# Designing a small helical binder for a HicB antitoxin

A surface that mixes exposed strands, charged side chains and a few hydrophobic residues is awkward to bind. A partner has to cover the nonpolar parts while replacing the water it strips from the polar ones. That was the problem at this site on a HicB family antitoxin, from a type II toxin-antitoxin system of Pseudomonadota.

Target sequence: MDILKYKDYEGTAEIDMKRAICRGKILFINDLVTYEAQTPAELQAAFNAAVDDYLQTCKSLGRQPQKSLKGQFNVRMPPALHKAAAVRAAEENASLNDVVVRAVDAFLSVPAPQKSRQRAA

Starting binder, 69 residues: GEEEVLRRLRRRIREVAEEDGISIELSNSARKVLRAKSKDEAYFYLTIFLEFGGREDLLEEVERIYRSQ

Co-folded model of the target and the binder:
Amino acid sequence: MDILKYKDYEGTAEIDMKRAICRGKILFINDLVTYEAQTPAELQAAFNAAVDDYLQTCKSLGRQPQKSLKGQFNVRMPPALHKAAAVRAAEENASLNDVVVRAVDAFLSVPAPQKSRQRAA
Amino acid sequence: GEEEVLRRLRRRIREVAEEDGISIELSNSARKVLRAKSKDEAYFYLTIFLEFGGREDLLEEVERIYRSQ
Repeated sequence: MDILKYKDYEGTAEIDMKRAICRGKILFINDLVTYEAQTPAELQAAFNAAVDDYLQTCKSLGRQPQKSLKGQFNVRMPPALHKAAAVRAAEENASLNDVVVRAVDAFLSVPAPQKSRQRAA
Repeated sequence: GEEEVLRRLRRRIREVAEEDGISIELSNSARKVLRAKSKDEAYFYLTIFLEFGGREDLLEEVERIYRSQ
């Protein structure tokens, strides 16, 4: 799947053979923002315009635009957990961000509650 | 006729958007359906909306609406 990028947003790019167009949607937002074009070069421009329209519409409605998932987000923790993570970061001479990233990575390496999983060594 | 088909397609997009929690104002795909001047245009954008919105389960129903009349 090809990914278009503009102003920190990502969007899909696909060929619709049945309709004979190129098309896509903005990824990782709740709103359904789509774009269509006749060629791949035109699709990049259509994506850029769709992003700009989304941002302007949010502004005119007084709505905060959603950010594409780019590795940044806010999280709230119980204060004791927050302190423990910060202490651990200090012990390892690492950032709190590093501790959180490693913890999430470790969690995602364990299969969700399900019946079986194969692991690579 | 065409006006009745167009009215039904527009009603359906509003229903689906409400059901799935999709803002019509922020979702240009839905706005394109509502602004369409013909059933062909409305059907074109409605099928795109459904496909990108993960509602392919509704394509047969909207095709029946489109072909009614």

Every structure and outcome here reflects a computational prediction, and none was measured in a lab. Each design was built on and compared with the parent, meaning the best binder up to that point. All substitutions are in the binder.

## L26→Q and S29→H

With L26→Q in a loop and S29→H in helix 2, the design ranked lower than the starting binder. L26 had rested against target D31, T57, C58 and L61, and S29 against target T34. The variant could not be placed reliably, so a polar amide at 26 and a bulky ring at 29 both remained suspects.

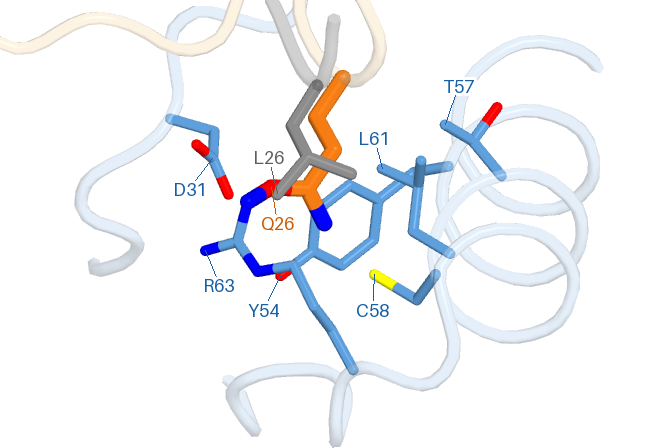
L26→Q near target D31, T57, C58 and L61, with the old side chain gray, the new one orange and target residues blue. Each close-up shows one of several predicted models, with close polar atoms joined by dashes; some don't hold up in repeat predictions, and the text doesn't count them.

## I22→V and Y45→M

Pairing I22→V in the loop with Y45→M in helix 3 was predicted to impair binding. I22 had only grazed target L32, as Y45 had target E36. No dependable structure emerged, and such faint contacts did not explain the decline.

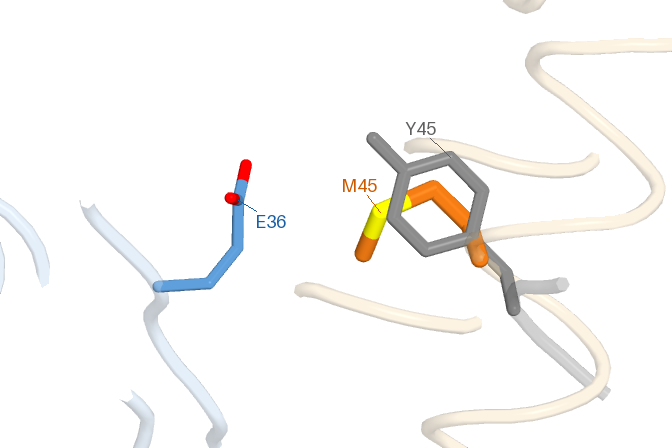
Y45→M beside target E36.

## L26→M and E51→K

The design carrying L26→M and, in helix 3, E51→K scored below the parent. Methionine reached target Y54 and R63 while leaving L61. E51 had formed salt bridges with target R19 and R23, whereas lysine put a positive charge beside R23, and binder T47 lost its hydrogen bond to R19. The charge reversal was the likelier culprit, though it was not tested alone.

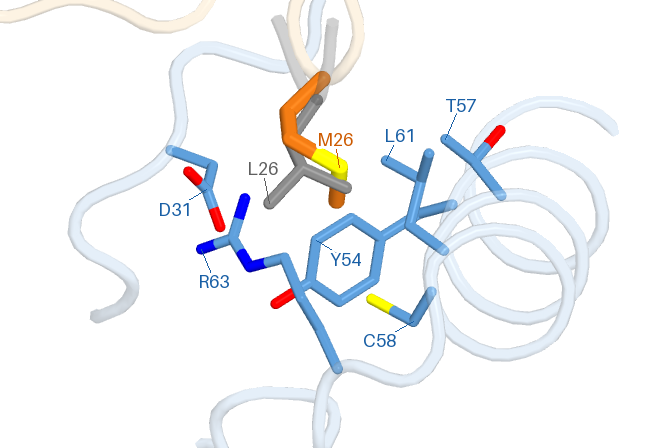
L26→M among target D31, Y54, T57, C58, L61 and R63.

## S23→D and L26→M

Predicted affinity increased with the loop substitutions S23→D and L26→M. Serine had just brushed target D31, while aspartate formed a salt bridge with target R63. M26 lay against target D31, Y54, T57 and R63. The new charge pair plausibly helped, but the methionine may have contributed too. This design became the parent.

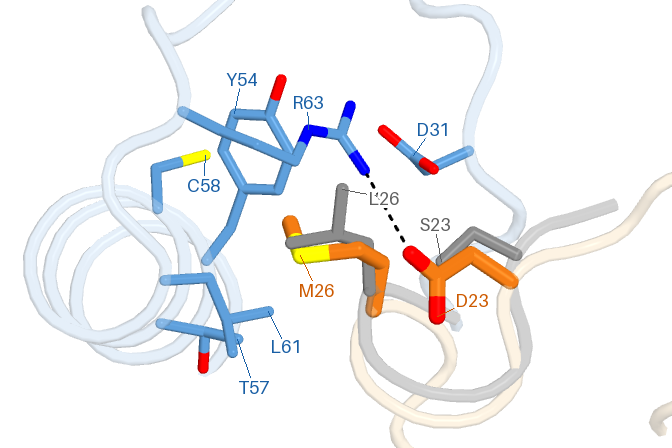
L26→M and S23→D with target D31, Y54, T57 and R63.

## M26→N and S27→W

M26→N with neighboring S27→W ranked far lower. Asparagine traded methionine's broad contact for a hydrogen bond to target R63, and binder D23 lost its salt bridge to that arginine. Tryptophan leaned on target L32 but gave up serine's hydrogen bond to the L32 backbone. The loop seemed to have lost both nonpolar coverage and polar anchoring.

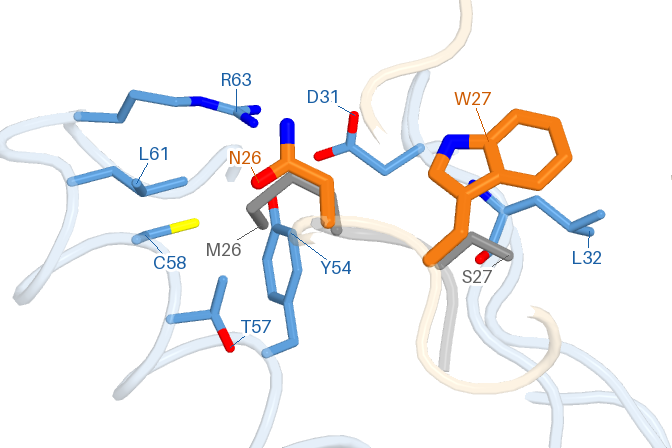
M26→N and S27→W near target D31, L32, Y54, T57 and R63.

## K32→R and G53→N

Combining K32→R in helix 2 with G53→N in helix 3 left predicted affinity about the same. Arginine preserved lysine's salt bridge with target E36, and asparagine, like glycine, only skimmed target L32. The parent was kept.

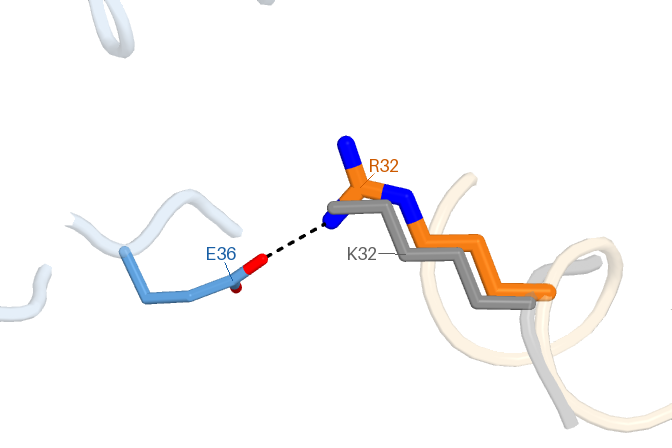
K32→R beside target E36.

## F52→N

On its own, F52→N in helix 3 was predicted to diminish binding sharply. The phenyl ring had spread across target E14, R23, G24, K25 and T34. Asparagine still touched K25 and T34, kept the backbone hydrogen bond to K25, and added hydrogen bonds to R23 and the G24 backbone. These apparently could not replace a broad ring covering the strands and the aliphatic stems of their charged residues.

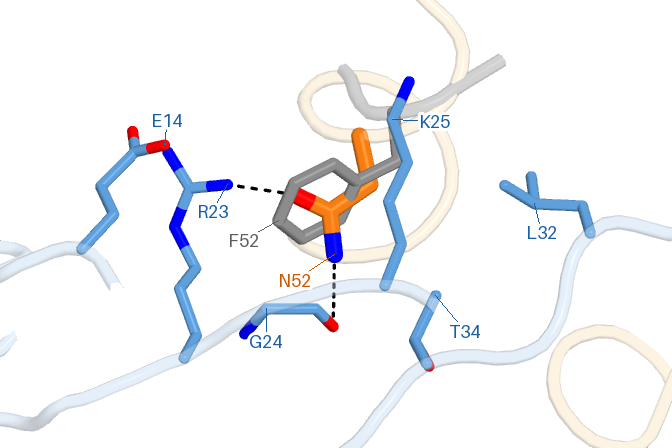
F52→N over target E14, R23, G24, K25 and T34.

## M26→E and F52→N

Adding M26→E to F52→N also scored far below the parent. No trustworthy binding geometry was found. Glutamate would have brought negative charge near target D31, but F52→N was already very costly alone, so the share due to position 26 was unknown.

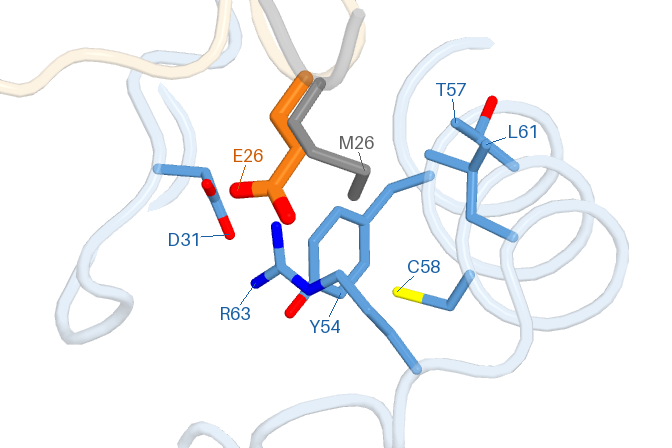
M26→E laid onto the parent's pose, near target D31, Y54, T57 and R63.

## G53→N

G53→N by itself was predicted to boost binding. Position 53 remained at the fringe of target L32, so direct contact did not account for the gain. Elsewhere, binder E25 and M26 settled against target L61, M26 left T57, and binder N28 gained a backbone hydrogen bond with L32. Replacing a flexible glycine may have steadied the helix, and K32→R may have masked that benefit earlier. N53 was carried forward.

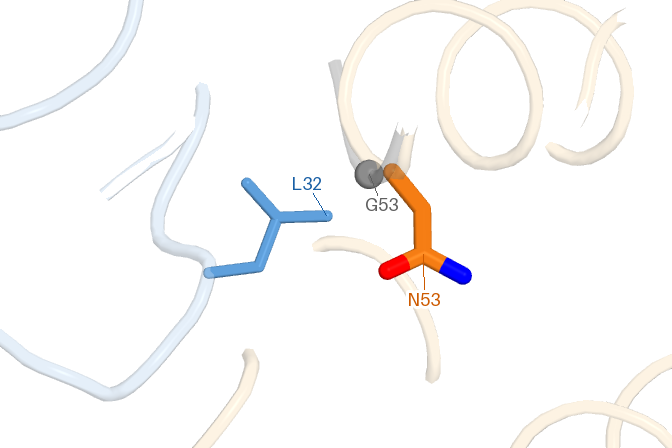
G53→N beside target L32.

## E25→W, M26→F and K32→R

Predicted affinity decreased with E25→W, M26→F and K32→R together. Tryptophan stayed on target L61, and phenylalanine exchanged target Y54 for T57 and C58. Arginine kept the salt bridge to target E36 but lacked the hydrogen bonds to T34 that lysine made in this parent. Binder D23 also parted from target R63, and binder S29 from the L32 backbone. Two large rings may have displaced the loop, although the arginine could share the blame.

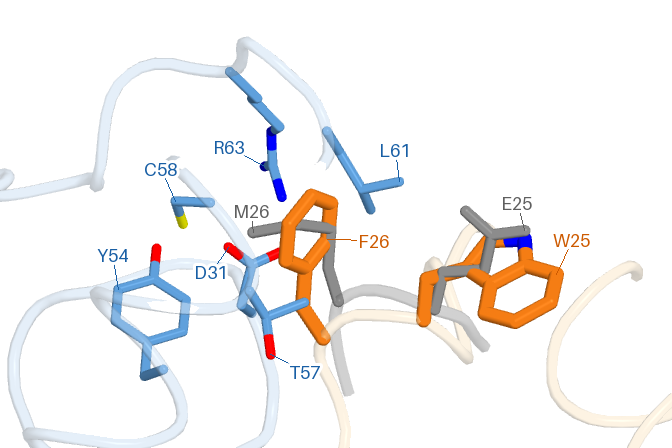
M26→F and E25→W with target D31, T57, C58, L61 and R63.

## M26→L, F44→Y and I48→Q

The reversion M26→L, joined by F44→Y and I48→Q in helix 3, ranked higher. Leucine sat against target D31, T57 and C58. F44 had contacted target R19 and I21, while tyrosine kept R19 and hydrogen bonded to E36. I48 had lain against target R19 and E36, while glutamine kept R19 and hydrogen bonded to R23 and E36.

Giving those charged groups polar partners probably outweighed the loss of the salt bridge from binder K32 to E36, though no substitution was isolated. All three passed into the new parent.

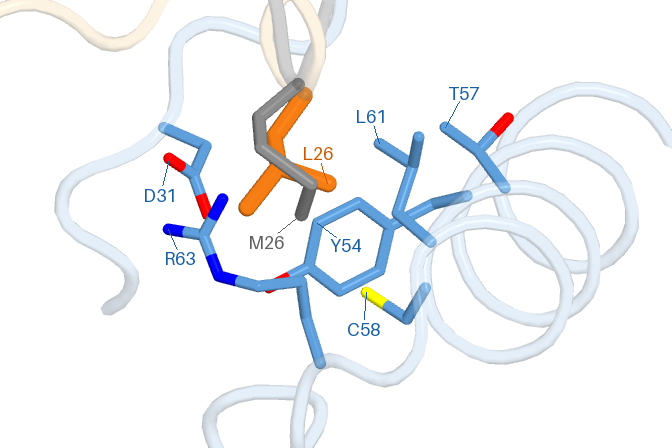
M26→L among target D31, T57, C58 and nearby residues.

## E25→T, F52→A and N53→L

A design with E25→T, F52→A and N53→L scored well below its parent, a large drop. Position 25 stayed peripheral, and L53 made closer contact with target L32. Alanine retained L32 and the backbone hydrogen bond to target K25, but lost the ring's coverage of R23, G24, K25 and T34. Given the earlier F52→N result, that loss was the leading explanation.

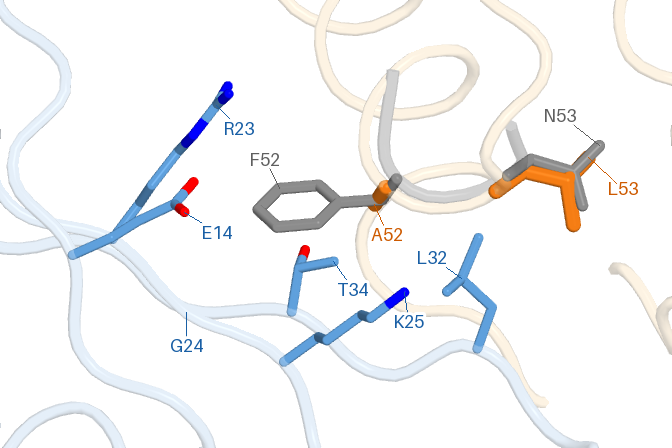
F52→A and N53→L near target R23, G24, K25, L32 and T34.

## R31→K

R31→K in helix 2 ranked about level with the parent. Arginine's salt bridge to target D53 disappeared, and lysine merely brushed target T57. The bridge evidently added little, as is common for ion pairs that compete with water. R31 was retained.

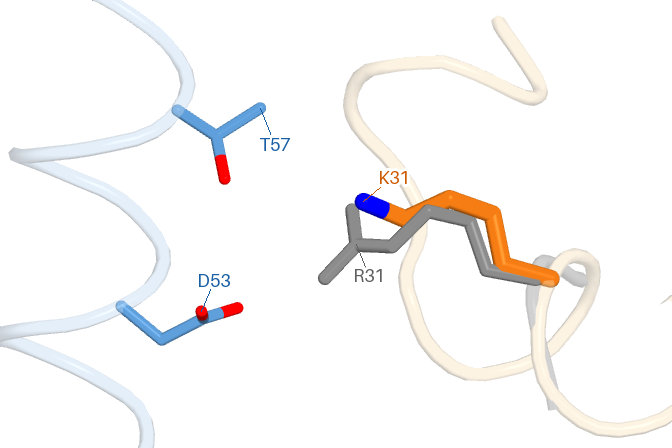
R31→K near target D53 and T57.

## N28→L and Y44→D

N28→L in helix 2 plus Y44→D was predicted to impair binding severely. N28 had touched target V33 and hydrogen bonded to the backbone of L32 and T34. Leucine has no side-chain group for such bonding, and aspartate would have replaced tyrosine's hydroxyl with a charge that repels target E36. The variant's placement was too uncertain to confirm either explanation.

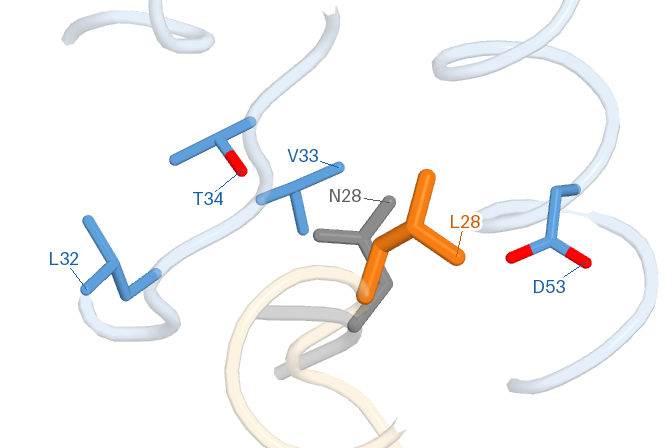
N28→L near target L32, V33, T34 and D53.

## Q48→I and N53→A

Predicted affinity fell steeply with Q48→I and N53→A. Isoleucine still met target R19 but could not make glutamine's hydrogen bonds to R23 and E36, and binder K32 lost its bonds to target T34. Alanine, like asparagine, hardly reached target L32. The broken polar network was a plausible cause, but an indirect effect from position 53 could not be excluded.

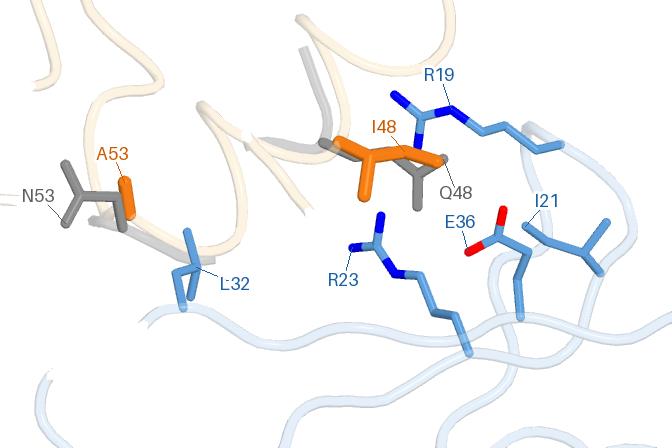
Q48→I and N53→A with target R19, R23, L32 and E36.

## K32→R, Q48→I and F52→L

K32→R, Q48→I and F52→L together ranked much lower than the parent. Arginine kept a hydrogen bond to target T34 but not to its backbone, and isoleucine again dropped the bonds to target R23 and E36. Leucine covered target R23 and T34 but no longer lay against G24, K25 or L32. Binder N28 and S29 also lost their backbone pairing with L32. The decline could not be assigned to any one substitution.

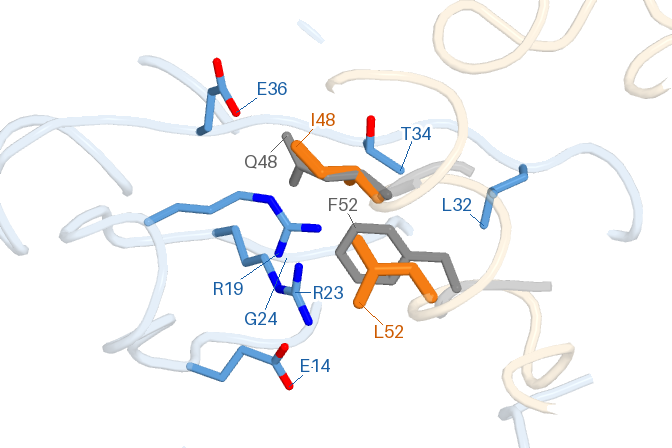
F52→L and Q48→I near target R19, R23, G24, L32, T34 and E36.

## What this target wants from a binder

The best design overall came from M26→L, F44→Y and I48→Q. It differed from the start by S23→D, F44→Y, I48→Q and G53→N, ranked far higher, and had a confidently predicted interface.

Final binder: GEEEVLRRLRRRIREVAEEDGIDIELSNSARKVLRAKSKDEAYYYLTQFLEFNGREDLLEEVERIYRSQ

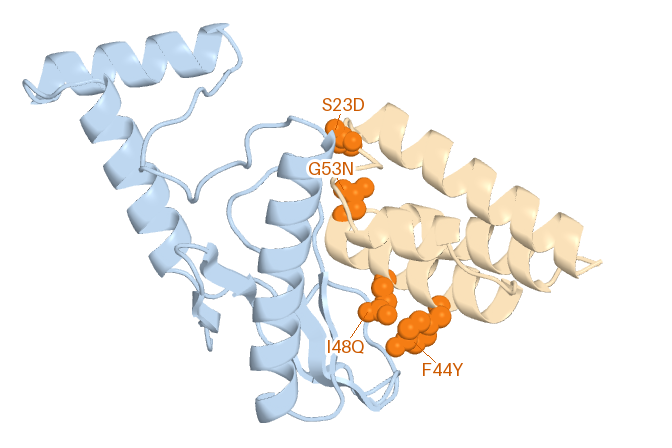
The final complex, with the target pale blue, the binder pale orange and side chains that differ from the start as orange spheres.

The predictions most clearly favored a broad aromatic side chain at binder position 52, covering the target strands around R23 to K25 and T34. Every design with a smaller residue there fared far worse. They also favored leucine or methionine at 26, by the target helix around T57, and small polar residues at 27 to 29, which hydrogen bonded along the target backbone at L32 and T34.

Around the target's charges, the predictions preferred complementary partners: binder D23 for R63, E51 for R19 and R23, Y44 for E36, and Q48 bridging R23 and E36. Lysine at 32 suited target T34. Asparagine beat glycine at 53 despite little direct contact, while position 31 accepted arginine or lysine.

The changes to avoid, by these predictions, were shrinking F52, reversing the charge at 51, putting polar residues at 26, crowding the loop with rings, and removing the hydrogen-bonding groups at 28 or 48. Only the first was tested alone, so the others rested on combined substitutions.